User: A phenylalanine on a loop of chloramphenicol acetyltransferase lies against two helices of a 70-residue minibinder. How does the rest of the site fit around it?

The target is: MKKININQWKRKQTFDFYKNMDIPRYQVTVDLDVSGFYAYVKKNKLSFYFSFMWLVLKELNQIENFKYRFIEGEPYIFDVVSPSFTDKVEDGDTFKIVNTPYIDDIHKFQESAIKKSNDQGNVFINLDDEVRQDLVYITTFPWAKFTHASHPTNLDSKDAIPRIGWAKFEKIGHQMMMPFTIEVHHAFVDGFHVGKLINAIENTLKEY

The starting binder is: SRRRERVRFLVNRVEELIGEVIAFGQRGKLEELREILRELRDRARGDREAFRRVEQLLRLVESQIRRARQ

Modelled complex:
């Protein structure tokens, strides 16, 4: 990680305004057409969960704004951020927290993520791993279709880890529509950057 | 200190996860959360505020375990 020189940072004024705001995180929810991507994933015998997680992390890692964190109240940037995800294995019905390195290869990433989850067994969380600041939190809501859901969250105004989730998708004819949500810290991420991420995800989804 | 910051970060994160476990009906994880909170209590020694927060969370989780057995 690298410390940001605030006095030379073009975000200095925006950062200073939001860094002490009581509720500085905001959330955006959109619907994504995952039809082509879902078909690709099935054809290649990949997990949709890990494949879509990979796609999101791939695009998120291309935008500096999602890689800023507070370290001892100061802004730092990480080179790569990696997912900390809930394991939603249907036949196991296991809710545990697993983190795995981002790998710029969809097959290797899925293999690594599955191995990490299996190696963790019934351990709910590894605290030494979860203390890392180069994480992005991934949670899904597989029980129902909804247009918006919120989850319990802490009020630490210096918690800038992005929180990402998606819900059960719906097949309407040949279209698979899936709600997608992201929560970010406004000291680091403006609506423009969220829009840039969402557009990049949509464009990449269309390539499958 | 950096150590205190890390412990307080973990307490905040675990509190968030407890809320998710309760909200989404994953009561089978409550005993594991209790053990995690006991570990965090040990790490919070010397930080009176964090220690007290962990004790409160322990009481909540233990209450939820007791209800699940009834």
């Amino acid at each position: 990680m690298k410390k940001i020189n605030i006095n030379q940072w073009k975000r200095k004024q925006t950062f200073d305004f939001y860094k002490n705001m009581d509720i500085p995180r905001y959330q955006v929810t959109v619907d994504l057409d995952v039809s082509g991507f879902y078909a690709y994933v099935k054809k290649n015998k990949l997990s949709f969960y890990f494949s879509f997680m990979w796609l999101v992390l791939k695009e998120l890692n291309q935008i500096e704004n999602f890689k800023y964190r507070f370290i001892e109240g100061e802004p730092y940037i990480f080179d790569v951020v990696s997912p900390s995800f809930t394991d939603k294995v249907e036949d196991g019905d296991t809710f545990k927290i697993v983190n795995t390195p981002y790998i710029d290869d969809i097959h290797k990433f899925q293999e690594s993520a599955i191995k990490k989850s299996n190696d963790q067994g019934n351990v709910f969380i590894n605290l030494d791993d979860e203390v890392r600041q180069d994480l992005v939190y991934i949670t899904t809501f597989p029980w129902a279709k909804f247009t918006h859901a919120s989850h319990p969250t802490n009020l630490d105004s210096k918690d800038a880890i992005p929180r990402i989730g998606w819900a059960k998708f719906e097949k309407i004819g040949h279209q698979m529509m899936m709600p997608f949500t992201i929560e970010v810290h406004h000291a680091f991420v403006d609506g423009f950057h969220v829009g840039k991420l969402i557009n990049a995800i949509e464009n990449t989804l269309k390539e499958y | 200190s950096r150590r205190r910051e890390r412990v307080r970060f973990l307490v905040n994160r675990v509190e968030e996860l407890i809320g998710e476990v309760i909200a989404f009906g994953q009561r089978g994880k409550l005993e594991e959360l209790r053990e995690i909170l006991r570990e965090l209590r040990d790490r919070a020694r010397g930080d009176r505020e964090a220690f007290r927060r962990v004790e409160q969370l322990l009481r909540l989780v233990e209450s939820q375990i007791r209800r699940a057995r009834q």

Model: All structures and outcomes here are computed predictions, not laboratory measurements. That phenylalanine, the target's F124, meets L17 on the binder's first helix and K29, E32, L33 and I36 on its second. The target's F95, I97 and L127 offer more nonpolar surface, while its E130 and R163 form salt bridges with the binder's R13 and E16, respectively.

User: With the starting binder as the working design, what is the net effect of R13H with E32V?

Model: A large predicted loss in binding. The binder's R13 pairs with the target's E130 and rests on Y137, while binder E32 lies against target F124. The variant has no reliable modelled placement, so its contacts are unknown. Histidine, shorter and mostly uncharged, may forfeit the salt bridge, but this round cannot separate the changes. Neither is kept.

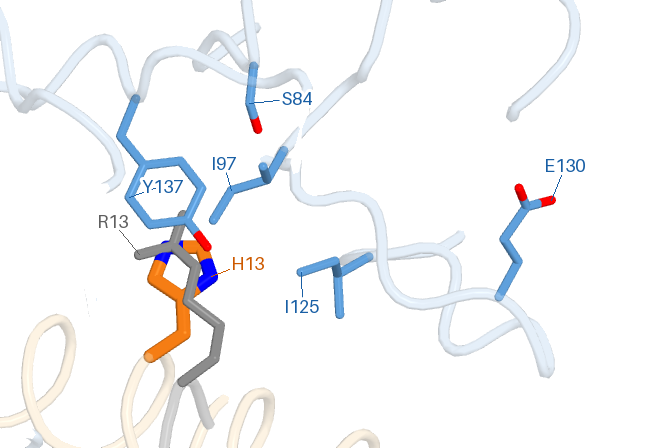
R13H near target E130 and Y137, with the old side chain gray, the new one orange and target residues blue. Each close-up shows one of several predicted models, with close polar atoms joined by dashes; the text goes by what most predictions agree on, which may be fewer bonds.

User: Should I expect F24Q to leave binding intact, or alter it?

Model: Expect it to alter binding for the better. Late in the binder's first helix, F24 touches the target's F141 and W143. Glutamine keeps W143 and trades F141 for F95. A slimmer, polar side chain may fit this spot more easily, though the contacts alone do not explain the gain. F24Q enters the working design.

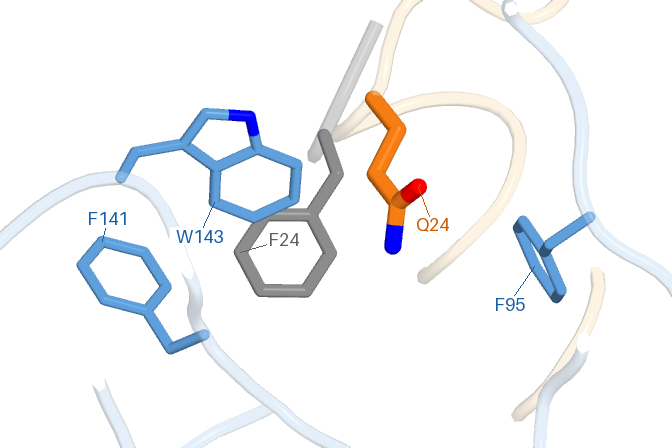
F24Q with target F95, F141 and W143.

User: Does E16D outperform the working design?

Model: No, they are predicted to perform alike. The shorter acid keeps the salt bridge to the target's R163 and hydrogen bonding to N154, while losing the bond to T153 and sitting near the negative D159. Retaining the charge pair seems sufficient. The binder keeps E16.

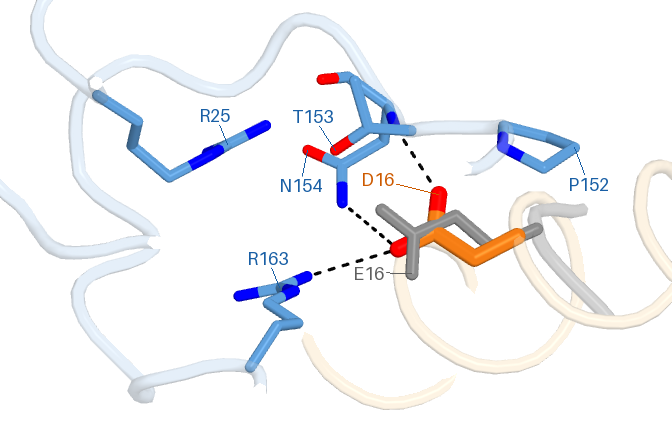
E16D with target T153, N154 and R163.

User: How do you rate R6K with L17G?

Model: Most likely neutral for predicted binding. Lysine rests on the target's V131 as arginine does. Glycine gives up most of leucine's contact with the target's I97 and F124, and generally destabilizes helices. A new hydrogen bond from binder N12 to target D159 might compensate, but the tolerance is not clearly explained. Both changes are dropped.

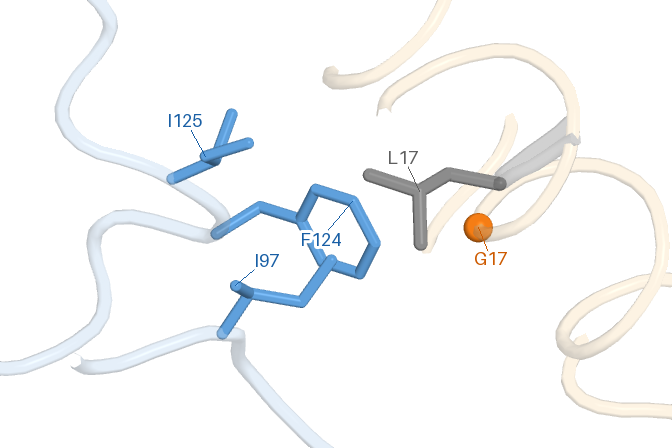
L17G with target I97, F124 and I125.

User: What is the net effect of Q26A?

Model: No net effect is predicted. In the binder's loop, Q26 hydrogen-bonds to the backbone of the target's D93 and F95. Alanine loses those bonds but still touches T94 and F95, and binder K29 gains a possibly offsetting bond to target N122's backbone. Q26 stays.

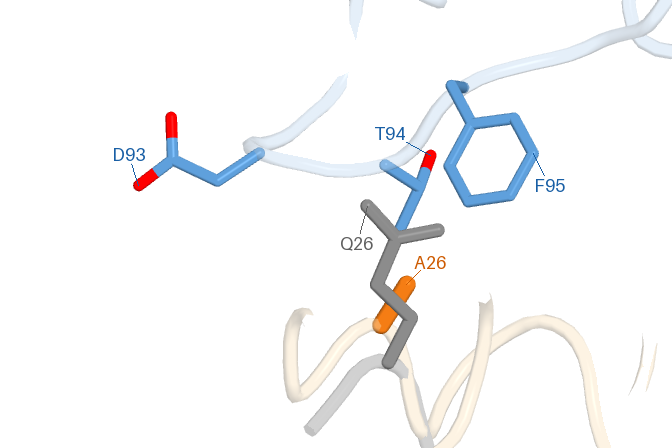
Q26A with target D93, T94 and F95.

User: Would E16Y preserve binding or shift it?

Model: Shift it for the worse, the prediction says. Tyrosine reaches the target's T139 and hydrogen-bonds to H151, but abandons the bonds to T153 and N154 and the salt bridge to R163. A neutral ring appears a poor substitute for an acid there. The working design stands.

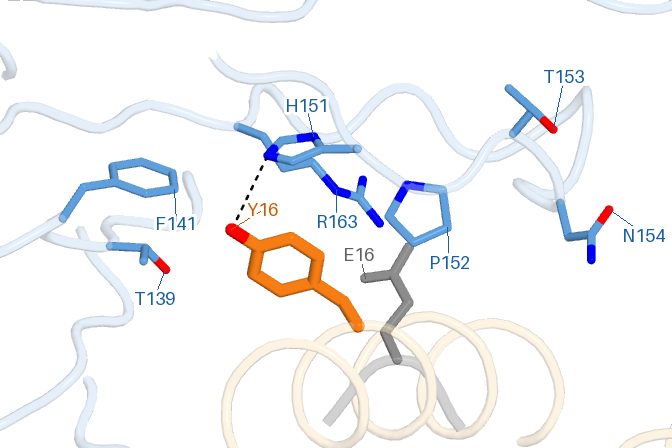
E16Y with target T139, H151, T153, N154 and R163.

User: Does E16K with E32M beat the working design?

Model: No, it is predicted to underperform by a wide margin. Lysine puts a positive charge beside the target's R163, replacing attraction with repulsion. Methionine still touches the target's F124 but loses the bond to its backbone and the contact with V123. The charge reversal is the likelier cause, although it is not isolated. Neither carries forward.

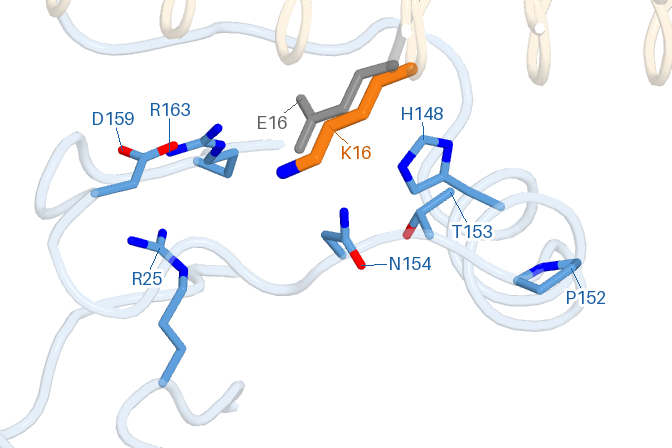
E16K with target T153, N154, D159 and R163.

User: Rate E16Y combined with Q26H.

Model: Most likely harmful to modelled binding. The binder shifts position, and its tyrosine only grazes the target's T139 and F146, with no bridge to R163. Histidine retains contact with target F95 but lacks glutamine's bonds to the target backbone. Since E16Y is unfavorable alone, Q26H need not be responsible. Both are discarded.

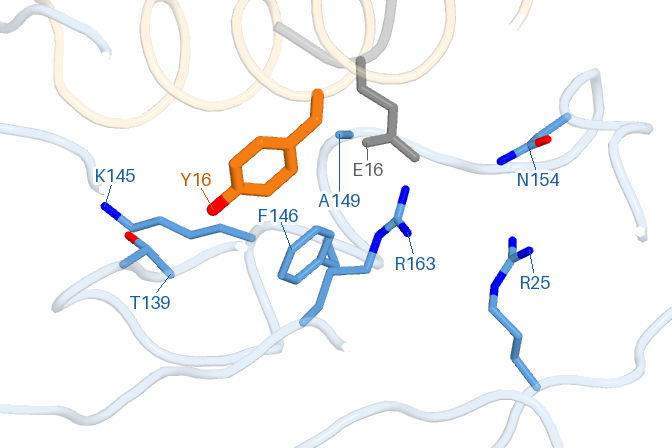
E16Y with target T139, F146 and R163.

User: What do S1G and E16Y do on balance?

Model: They give a net loss in predicted binding. The binder's first residue hardly reaches the target's E72 as either serine or glycine. Tyrosine lies against the target's T139, F141 and H151, again without the acid's polar bonds, which probably explains the loss. Neither is adopted.

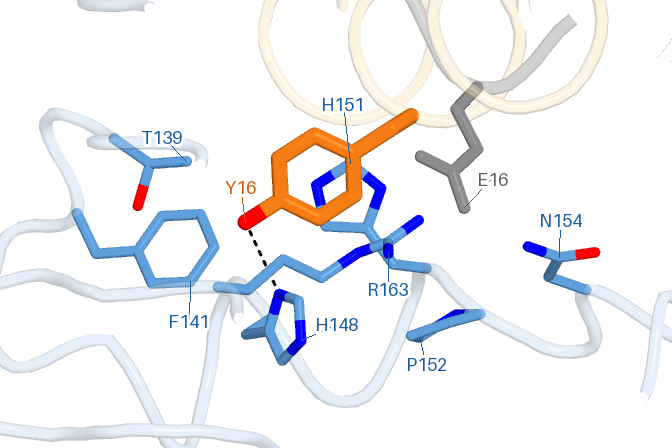
E16Y with target T139, F141, H151 and R163.

User: Should I expect I36A to leave binding intact?

Model: Yes, it is predicted to stay about the same. On the binder's second helix, I36 touches the target's F124, I125 and L127, whereas alanine merely brushes the last two. That bulk appears dispensable, but removing it brings no advantage, so I36 remains.

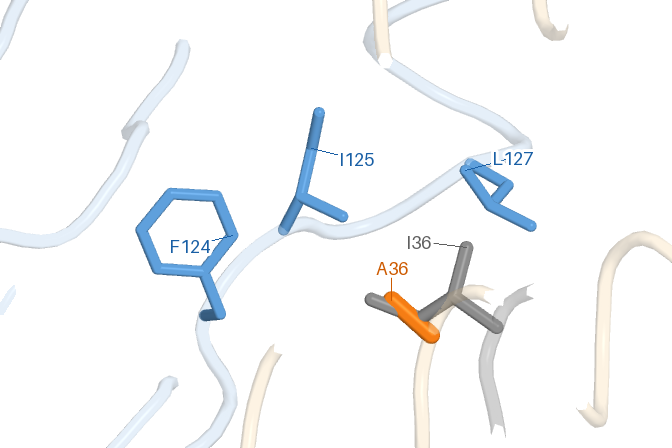
I36A with target F124, I125 and L127.

User: Does V14Y with E16W outperform the working design?

Model: No, its predicted binding is far worse. The binder's V14 only skims the target's L127, while binder E16 pairs with target R163. No dependable bound arrangement emerges for the variant. Losing the acid and crowding the first helix with large rings are both plausible causes. Neither change stays.

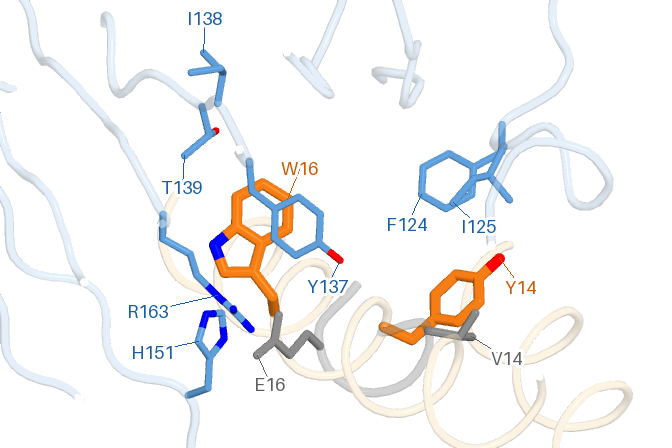
E16W and V14Y with target F124, I125, Y137, H151 and R163.

User: How would you rate F9H with K29W?

Model: Most likely beneficial to predicted binding. The binder's F9 rests on the target's V131, Q133 and I161. Histidine keeps V131 and hydrogen-bonds to Q133 and Y137, which seems to suit this partly polar patch. The binder's K29 touches the target's T94 and F124, whereas tryptophan spreads its broad ring across F95, N122, V123 and F124 and bonds to F95's backbone. Either change could supply the gain, and both join the working design.

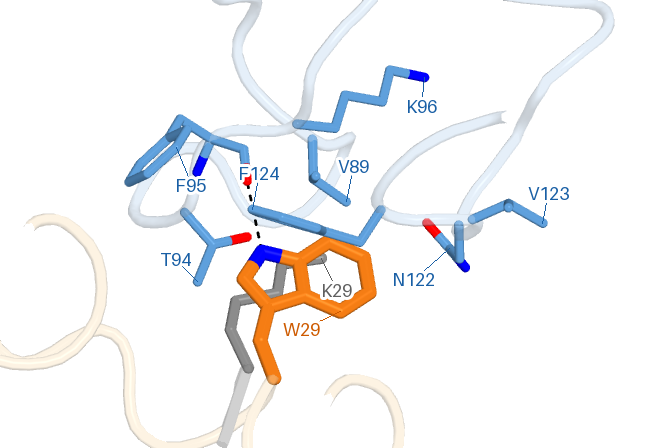
K29W with target F95, N122, V123 and F124.

User: What is the net effect of V14I with G28V?

Model: A net gain in computed binding. Where valine scarcely reaches the target's L127, the longer isoleucine settles against both I125 and L127. On the binder's second helix, G28 has no lasting contact, but valine meets the target's T94, as binder W29 now does. Modest added bulk may fill gaps, outweighing the loss of binder L40's contact with target L127 and binder R43's salt bridge to target D128. Both changes carry forward, their separate contributions unknown.

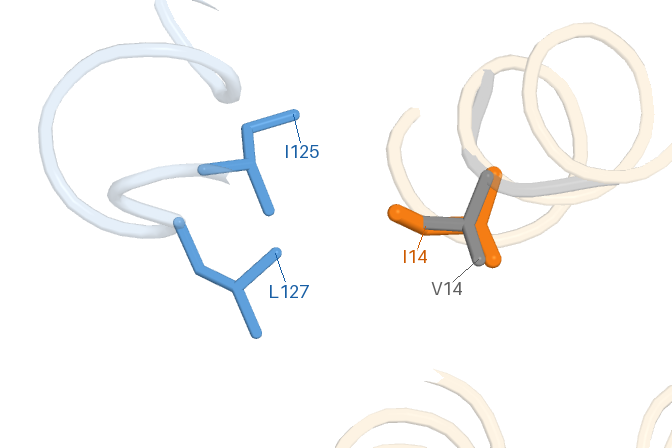
V14I with target I125 and L127.

User: Will R6E with E32T alter binding or leave it intact?

Model: Leave it intact, by prediction. Binder position 6 touches the target's nonpolar V131 with either charge. The binder's E32 lies on target F124 and bonds to its backbone, while the shorter threonine hardly reaches it, at no evident net cost. The working design is unchanged.

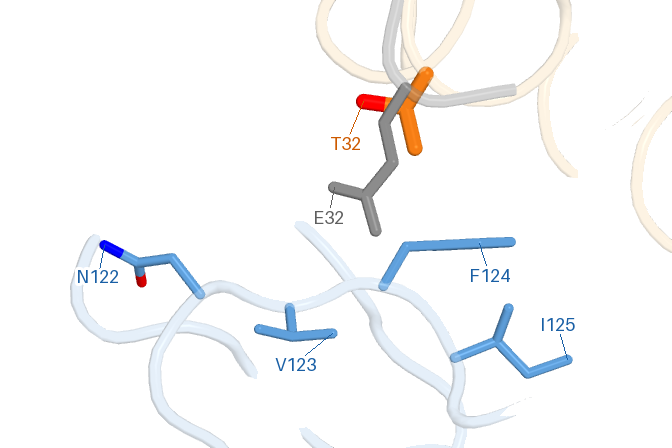
E32T with target V123, F124 and I125.

User: Does E32T with R52A outperform the working design?

Model: No, their predicted binding is similar. Threonine again just brushes the target's F124, and position 52, on the binder's third helix, has no consistent target contact before or after. Binder H9 also loses its bond to target Y137, suggesting that bond is not essential. Neither change is retained.

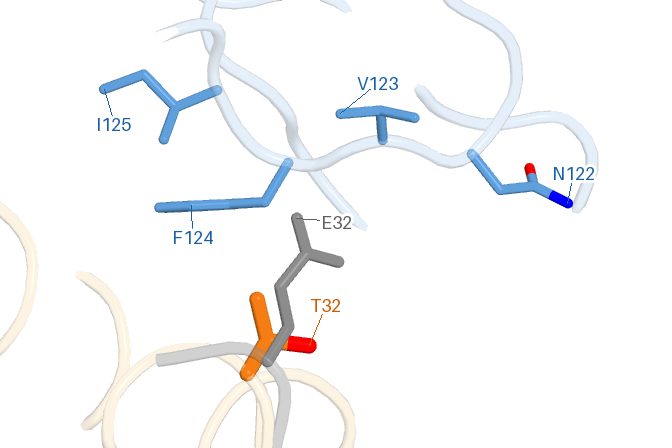
E32T with target N122, V123 and F124.

User: Which design comes out best overall?

Model: The one carrying F9H, V14I, F24Q, G28V and K29W. It is predicted to bind far better than the start, with a confidently modelled interface.

Its sequence is: SRRRERVRHLVNRIEELIGEVIAQGQRVWLEELREILRELRDRARGDREAFRRVEQLLRLVESQIRRARQ

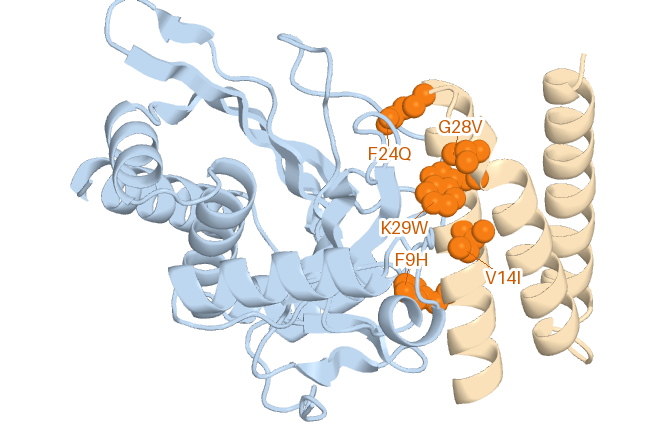
The whole final complex, with the target pale blue, the binder pale orange and side chains that differ from the start as orange spheres.

User: What does this target want from a binder?

Model: The predictions most clearly favor an acid at binder position 16, facing the target's R163, and glutamine over phenylalanine at binder position 24. From paired changes, they also favor a hydrogen-bonding ring at 9 near target Q133, tryptophan at 29 against target F95 and F124, and branched nonpolar side chains at 14 and 28. Keeping the binder's R13 opposite the target's E130 looks prudent.

Binder positions 6, 17, 26, 32 and 36 tolerate at least some substitution despite touching the target. What the predictions discourage is an aromatic or positive side chain at 16, since every variant carrying one fares worse.